# Reshaping a minibinder for TATA-box-binding protein

The target is TATA-box-binding protein from Methanomicrobiales.

Target sequence: MRKLEIVNVVATGTLTESLDLEKLHQNLPGTVKSTSHWLKYRLPENNKYIAFYKSGKFLLTGKDVLDKQDELCARILDILRKADVAYTLDHLTINNIVCKTSVKLNKSLDVIIEQADPKKGSYEPEQFPGLIYKDWGVSFLLFSSGSVIITGAKKIEESQNGFNNFVQFLSKI

Starting binder: MKSAWERIESMDRKELDELVDEYIEIYGNEEIVKLFKKAKSDEIRQFLVVAFLADPLEIEQEQ

In silico complex, binder last:
């Protein structure tokens, strides 16, 4: 129960200036305009999704973002430089860490939701098969199989702390 | 609670539909996307958008 598997990480890089998306689109083959004013791009080497925003932000996703932050940011800056839009990175923000794990369930989801604060938990199996629980700064999806998805953390320690408290909560039911 | 959920609730349906399309494109055929597709209520769909994408899409900075 103590080891969480990272499923995905969402991070935002912030450049020191706004991005000229029209120039980037003209100079970087493979970019696609969204209907909502950002540029979509997939890295040719691994198909990783990148979104570029006029504000000077870019979106990074993937299981490897925590481990390869510097490498990924350097790759993005190199792409921008080669597209003749040279920029400096100000910082990278981890916005969301999604983890998965499992627990042993001794009670049904119906019993579990009866014991949950109704402000924190929701379970409507006709609308969604998972029980939703929000506490300790994170959100949980709990399924009848015992599968758990933990999301909303910005540091892996928050995911682990939330899960430890969730296990304790479940043990008291 | 008051932040991402309230921001999503104020979106017009076209804006929400676009975020859902971006969410699906970002994650592709991952198990999380399959769960999102099983969400029948707008409330649960909004929760999944907030849980996975709201902050990185700069919702507050685009207003």
């Amino acid at each position: 129960m103590r080891k969480l598997e990272i499923v995905n990480v969402v991070a935002t890089g912030t450049l020191t200036e706004s991005l000229d998306l029209e120039k980037l689109h003209q100079n970087l083959p493979g970019t696609v305009k969204s209907t909502s004013h950002w540029l979509k791009y997939r890295l040719p080497e691994n198909n990783k999704y990148i979104a570029f925003y006029k504000s000077g932000k870019f979106l990074l996703t993937g299981k490897d973002v925590l481990d390869k932050q510097d490498e990924l940011c350097a790759r993005i800056l190199d792409i921008l430089r080669k597209a003749d839009v040279a920029y400096t990175l100000d910082h990278l923000t981890i916005n969301n860490i999604v983890c998965k794990t499992s627990v042993k369930l001794n009670k049904s989801l119906d019993v579990i939701i009866e014991q949950a604060d109704p402000k924190k938990g929701s379970y409507e199996p006709e609308q969604f098969p998972g029980l939703i629980y929000k506490d300790w700064g994170v959100s949980f999806l709990l399924f009848s199989s015992g599968s758990v998805i933990i999301t909303g953390a910005k540091k892996i320690e928050e995911s682990q702390n939330g899960f430890n408290n969730f296990v304790q909560f479940l043990s008291k039911i | 609670m008051k932040s991402a959920w309230e921001r999503i609730e104020s979106m017009d349906r076209k804006e929400l539909d676009e975020l859902v399309d971006e969410y699906i494109e970002i994650y592709g055929n991952e198990e999380i996307v399959k769960l999102f597709k099983k969400a029948k209520s707008d409330e649960i769909r909004q929760f999944l958008v907030v849980a996975f994408l709201a902050d990185p899409l700069e919702i507050e900075q685009e207003q």

All structures and binding effects described here are computed, not measured.

## 1. A39Y

A39Y is predicted to impair binding. The binder's loop residue Ala39 only grazes target Gln127 and Phe128. The variant has no reliable modelled placement, so crowding by tyrosine is just a possibility.

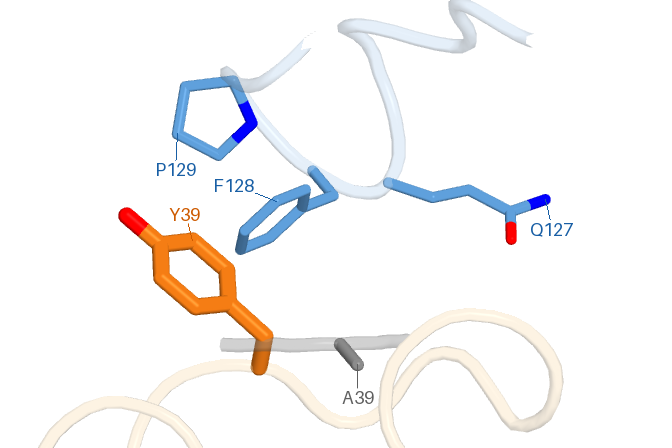
A39Y near target Gln127, Phe128 and Pro129, with the old side chain gray, the new one orange and target residues blue. In every panel, a dashed line is a polar contact in that particular model; the text goes by what most predictions agree on, which may be fewer bonds.

## 2. Y27F and L35F

Together, Y27F and L35F are predicted to impair binding. In the binder, Tyr27 of helix 2 rests on target Asn8, and Leu35 of helix 3 on target Phe128 and Phe143. The variant cannot be positioned confidently, leaving open whether the lost hydroxyl or added bulk matters.

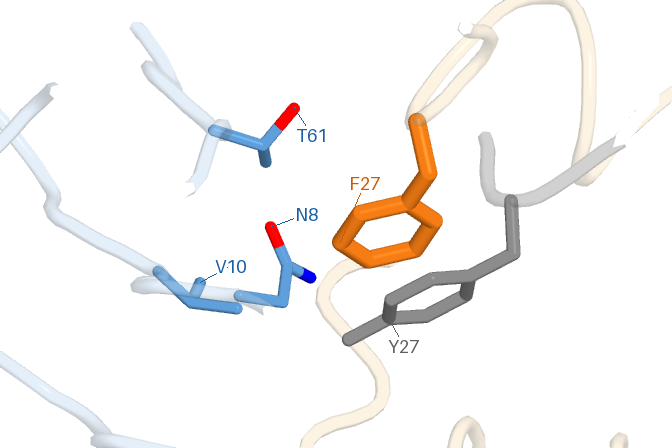
Y27F with target Asn8, Val10 and Thr61.

## 3. L48N

Predicted binding is impaired by L48N. Leu48, in binder helix 4, makes marginal contact with target Leu141. No dependable complex emerges, but a polar amide may suit these oily surroundings poorly or destabilize the helix.

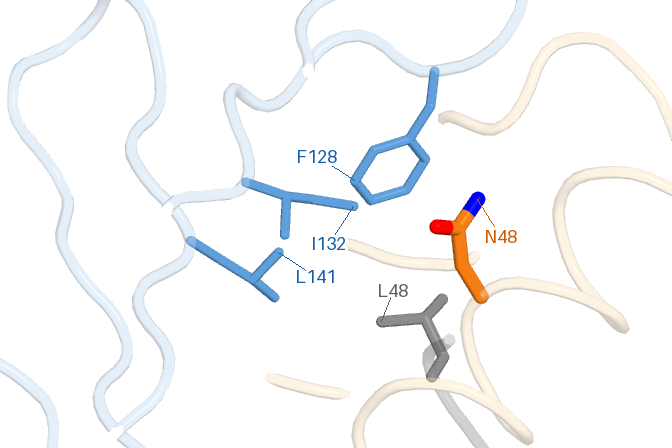
L48N with target Phe128, Ile132 and Leu141.

## 4. E22W and A39S

The pair E22W and A39S is predicted to impair binding. Glu22, in binder helix 2, lies against target Trp38 and forms a salt bridge with target Lys40. Tryptophan cannot keep that charge pairing, but with loop residue 39 also changed and the geometry uncertain, the cause is unresolved.

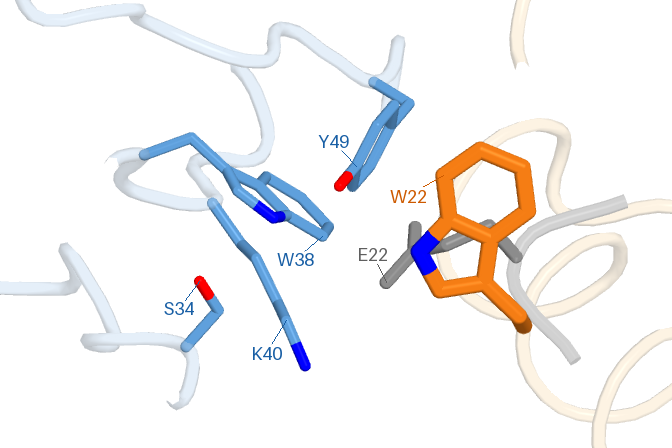
E22W with target Ser34, Trp38, Lys40 and Tyr49.

## 5. L35F and F47M

Combining L35F with F47M is predicted to impair binding. Phe47, in binder helix 4, covers target Ile132, Lys134, Ser139 and Leu141, a patch that flexible methionine may fill less well. Again no trustworthy placement results, and L35F could equally be responsible.

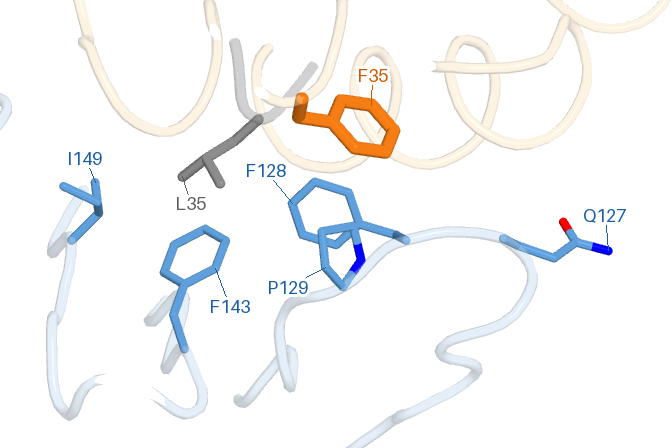
L35F with target Phe128, Pro129, Phe143 and Ile149.

## 6. K38A

K38A is predicted to improve binding and becomes the running best. In binder helix 3, Lys38 touches target Pro129; alanine touches both Pro129 and Phe128, although binder Leu35 loses contact with that ring. A small, uncharged side chain probably nestles more easily against this nonpolar loop surface.

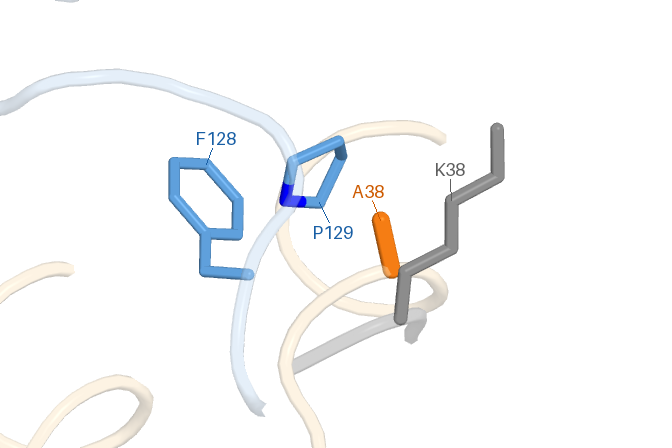
K38A with target Phe128 and Pro129.

## 7. Q63E

Q63E leaves predicted binding essentially unchanged and is not kept. The binder's terminal Gln63 lies against target Tyr53, Lys54 and Ser55, whereas glutamate makes no lasting contact. These tail contacts seem to contribute little.

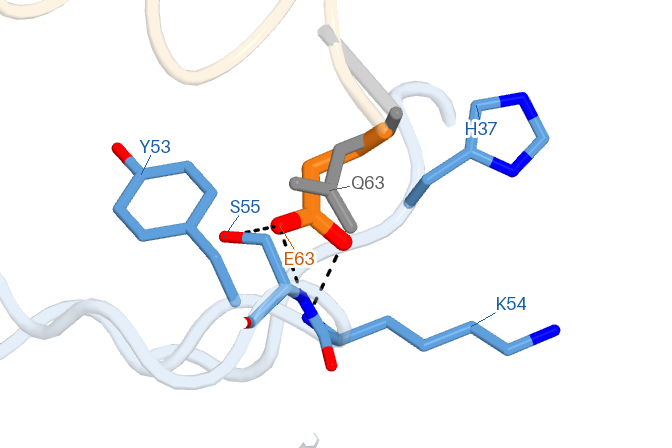
Q63E with target His37, Tyr53, Lys54 and Ser55.

## 8. N29F

N29F is predicted to have little effect, so the running best stands. The binder's loop residue Asn29 hydrogen-bonds to the backbone of target Val7, while phenylalanine packs against Val7, Asn8 and Val98. The added packing may offset losing both that bond and binder Glu22's salt bridge.

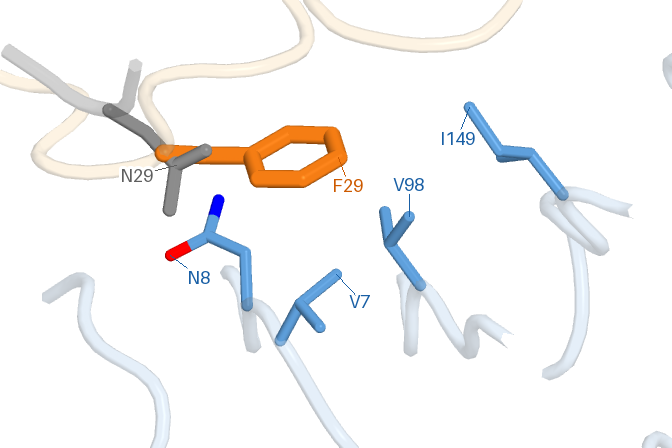
N29F with target Val7, Asn8 and Val98.

## 9. R13K and P56Q

R13K with P56Q is predicted to improve binding, and both carry forward. Binder residue 13, in helix 2, has no steady target contact in either form. In helix 4, Pro56 touches target Val10 and Leu59; glutamine keeps Leu59 and hydrogen-bonds to target Tyr53, though Glu22's salt bridge disappears. Replacing proline may also regularize the helix, but neither substitution is tested alone.

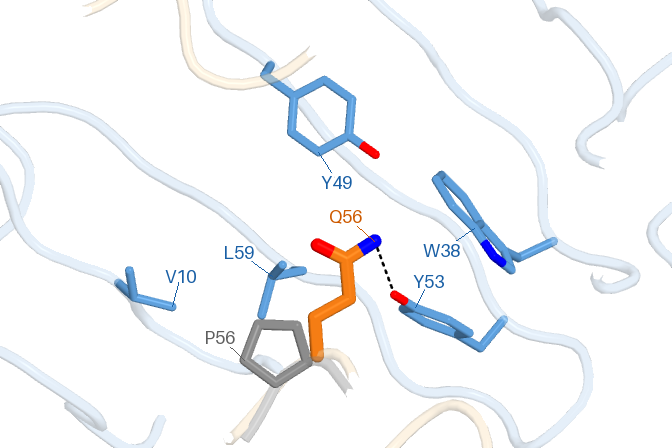
P56Q with target Val10, Tyr49, Tyr53 and Leu59.

## 10. D55A

An improvement in binding is predicted for D55A, which joins the running best. Asp55, in binder helix 4, hydrogen-bonds to target Asn95. Alanine retains only the packing there, while binder Gln63 gains a hydrogen bond to target Ser55. Alanine's preference for helices and the removal of a charge may outweigh the lost bond.

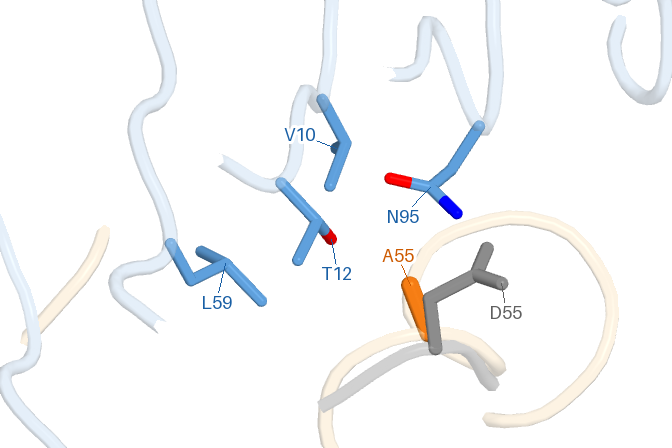
D55A with target Val10, Thr12, Leu59 and Asn95.

## 11. I32H and E62Y

I32H and E62Y together are predicted to impair binding severely. Ile32, in binder helix 3, rests on target Asn8, but histidine merely brushes Val7 and Val98. In helix 4, Glu62 forms a salt bridge with target Lys57, whereas tyrosine scarcely reaches Ser55. Binder Asn29 also loses its hydrogen bond. Disruption at either site could explain the drop.

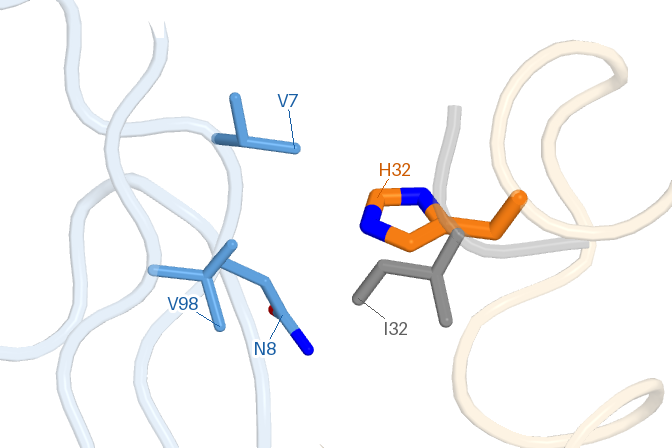
I32H with target Val7, Asn8 and Val98.

## 12. F47H

F47H is predicted to impair binding. In binder helix 4, histidine keeps contact with target Ile132 and hydrogen-bonds to Lys134, but gives up phenylalanine's packing on Lys134, Ser139 and Leu141. Binder Ala51 loses its backbone hydrogen bond to target Asn96. Broad nonpolar coverage appears more valuable here than one polar link.

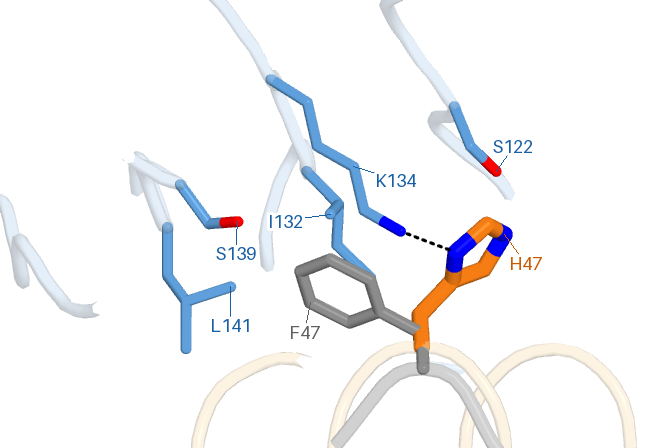
F47H with target Ile132, Lys134, Ser139 and Leu141.

## 13. L53F

Predicted binding improves with L53F, and it is retained. Neither side chain at this position in binder helix 4 steadily touches the target. Binder Glu60 gains a hydrogen bond to target Trp38, but direct contacts do not explain the benefit.

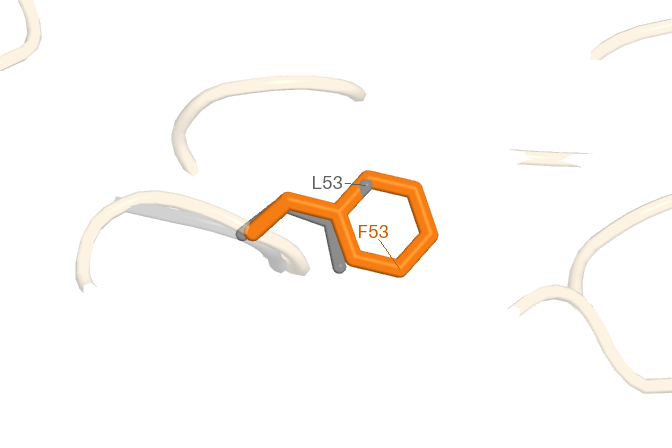
L53F, with no target residue close enough to draw.

## 14. L35Q and A55W

A large impairment of binding is predicted for L35Q with A55W. Binder Gln35 keeps leucine's contacts with target Leu141, Phe143 and Ile149 and adds Phe128, but sets an amide among hydrophobic groups. Binder Trp55 extends from target Asn95 to Asn96, while Ala51 loses its bond to Asn96. Polar burial, crowding or both may be responsible.

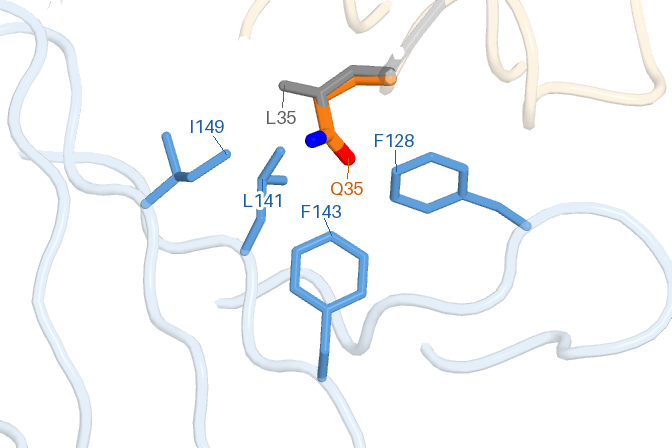
L35Q with target Phe128, Leu141, Phe143 and Ile149.

## 15. I26L and E31I

I26L plus E31I is predicted to improve binding, giving a new running best. In binder helix 2, Leu26 preserves isoleucine's packing on target Trp38, Lys40 and Tyr49 and its backbone hydrogen bond to Arg42. In helix 3, Ile31 still touches target Val7 and Lys100 but forfeits glutamate's salt bridge to the latter. Binder Gln56 gains a hydrogen bond to target Tyr49. Better nonpolar fit is plausible, though the two contributions cannot be separated.

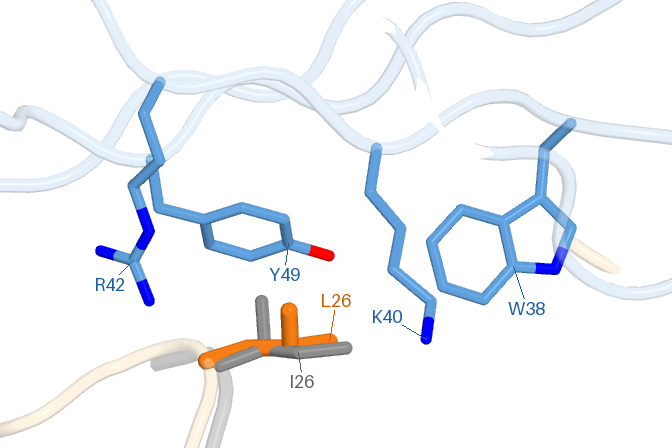
I26L with target Trp38, Lys40, Arg42 and Tyr49.

## 16. E18Q and Y27A

E18Q and Y27A, both in binder helix 2, make no appreciable predicted difference and are set aside. Alanine abandons most of tyrosine's packing on target Tyr49 and Thr61, and binder Glu22 loses its salt bridge. New contacts from binder Gln18 and Glu22 to target Thr35 may compensate.

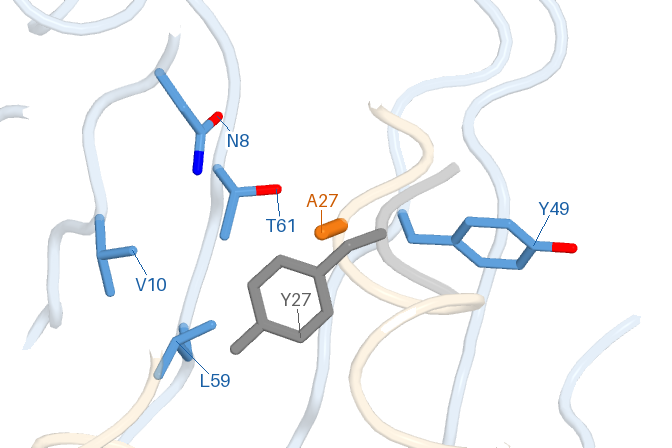
Y27A with target Tyr49, Leu59 and Thr61.

## 17. D12T and I59L

Binding is predicted to stay about level with D12T and I59L, and neither is adopted. Binder loop residue 12 has no steady target contact either way. In helix 4, leucine keeps isoleucine's contacts with target Thr12, Tyr53 and Lys57 and adds target Leu59, suggesting that either isomer fits.

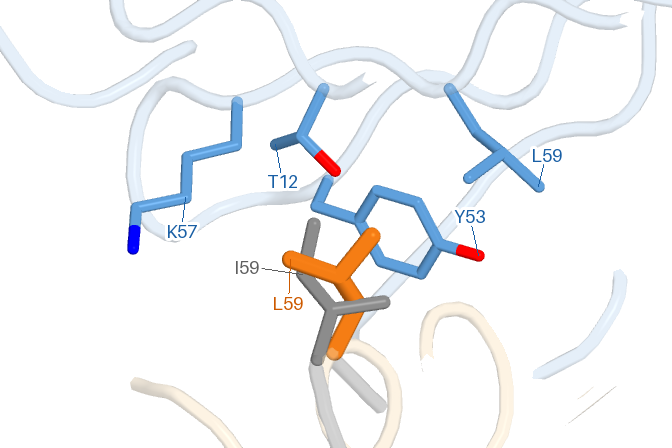
I59L with target Thr12, Tyr53, Lys57 and Leu59.

## 18. Y27M and E60F

Y27M with E60F is predicted to impair binding. Binder Met27 keeps target Thr61 but loses Tyr49. In helix 4, Phe60 touches target His37 instead of glutamate's partners, Trp38 and Tyr53. Helix 2 also loses its salt bridge and backbone bonds to target Arg42. Since Y27A is tolerated in another pairing, losing tyrosine alone seems an insufficient explanation.

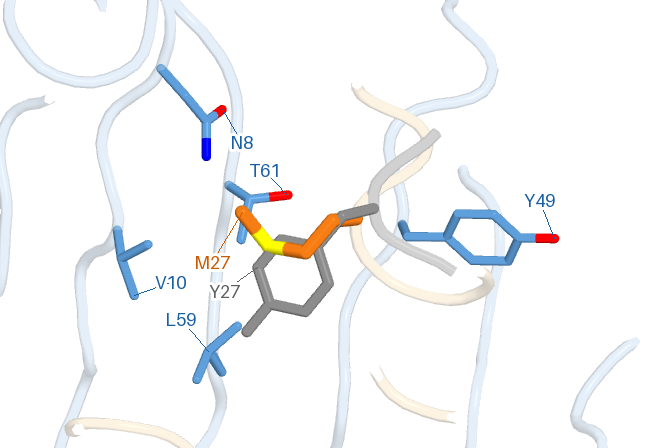
Y27M with target Tyr49, Leu59 and Thr61.

## 19. E22M

E22M is predicted to leave binding much as it was and is not carried forward. Binder residue 22 trades its salt bridge with target Lys40 for packing on Trp38, suggesting that the charge pair is replaceable.

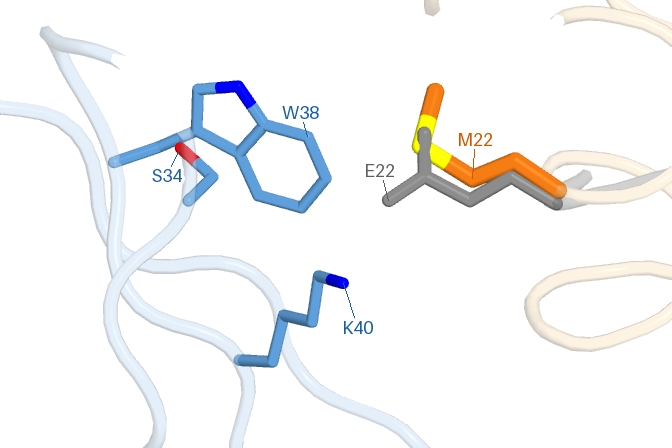
E22M with target Ser34, Trp38 and Lys40.

## What the predictions favor

The best design overall is variant 15, combining R13K, I26L, E31I, K38A, L53F, D55A and P56Q. It has a confidently modelled interface and is predicted to bind far better than the starting binder.

Final sequence: MKSAWERIESMDKKELDELVDEYIELYGNEIIVKLFKAAKSDEIRQFLVVAFFAAQLEIEQEQ

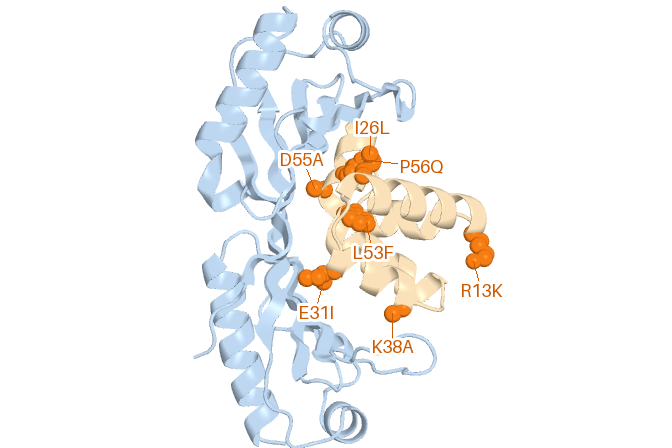
The final complex, with the target pale blue, the binder pale orange and side chains that differ from the start as orange spheres.

The predictions favor hydrophobic coverage of the target's strands and adjoining loop: binder Leu35 on Leu141 and Phe143, Phe47 on Ile132 and Leu141, Leu48 on Phe128, and Phe52 on Val98 and Ile149. Alanine suits binder position 38, beside target Phe128 and Pro129, and position 55, beside Asn95. Phenylalanine helps at 53, apparently indirectly. Aliphatic residues at 26 and 31 and glutamine at 56 are supported only as parts of paired substitutions.

Polar anchors in the model include backbone hydrogen bonds from binder Ala51 to target Asn96 and Thr151 and from helix 2 to target Arg42, plus binder Glu62's salt bridge with target Lys57. Binder positions 22, 29 and 63 tolerate some change.

The predictions argue against polar side chains at binder positions 47 and 48 and against tyrosine at 39. More tentatively, because they appear only in pairs, they disfavor replacing Leu35, Ile32 or Glu62 and adding bulk at 55.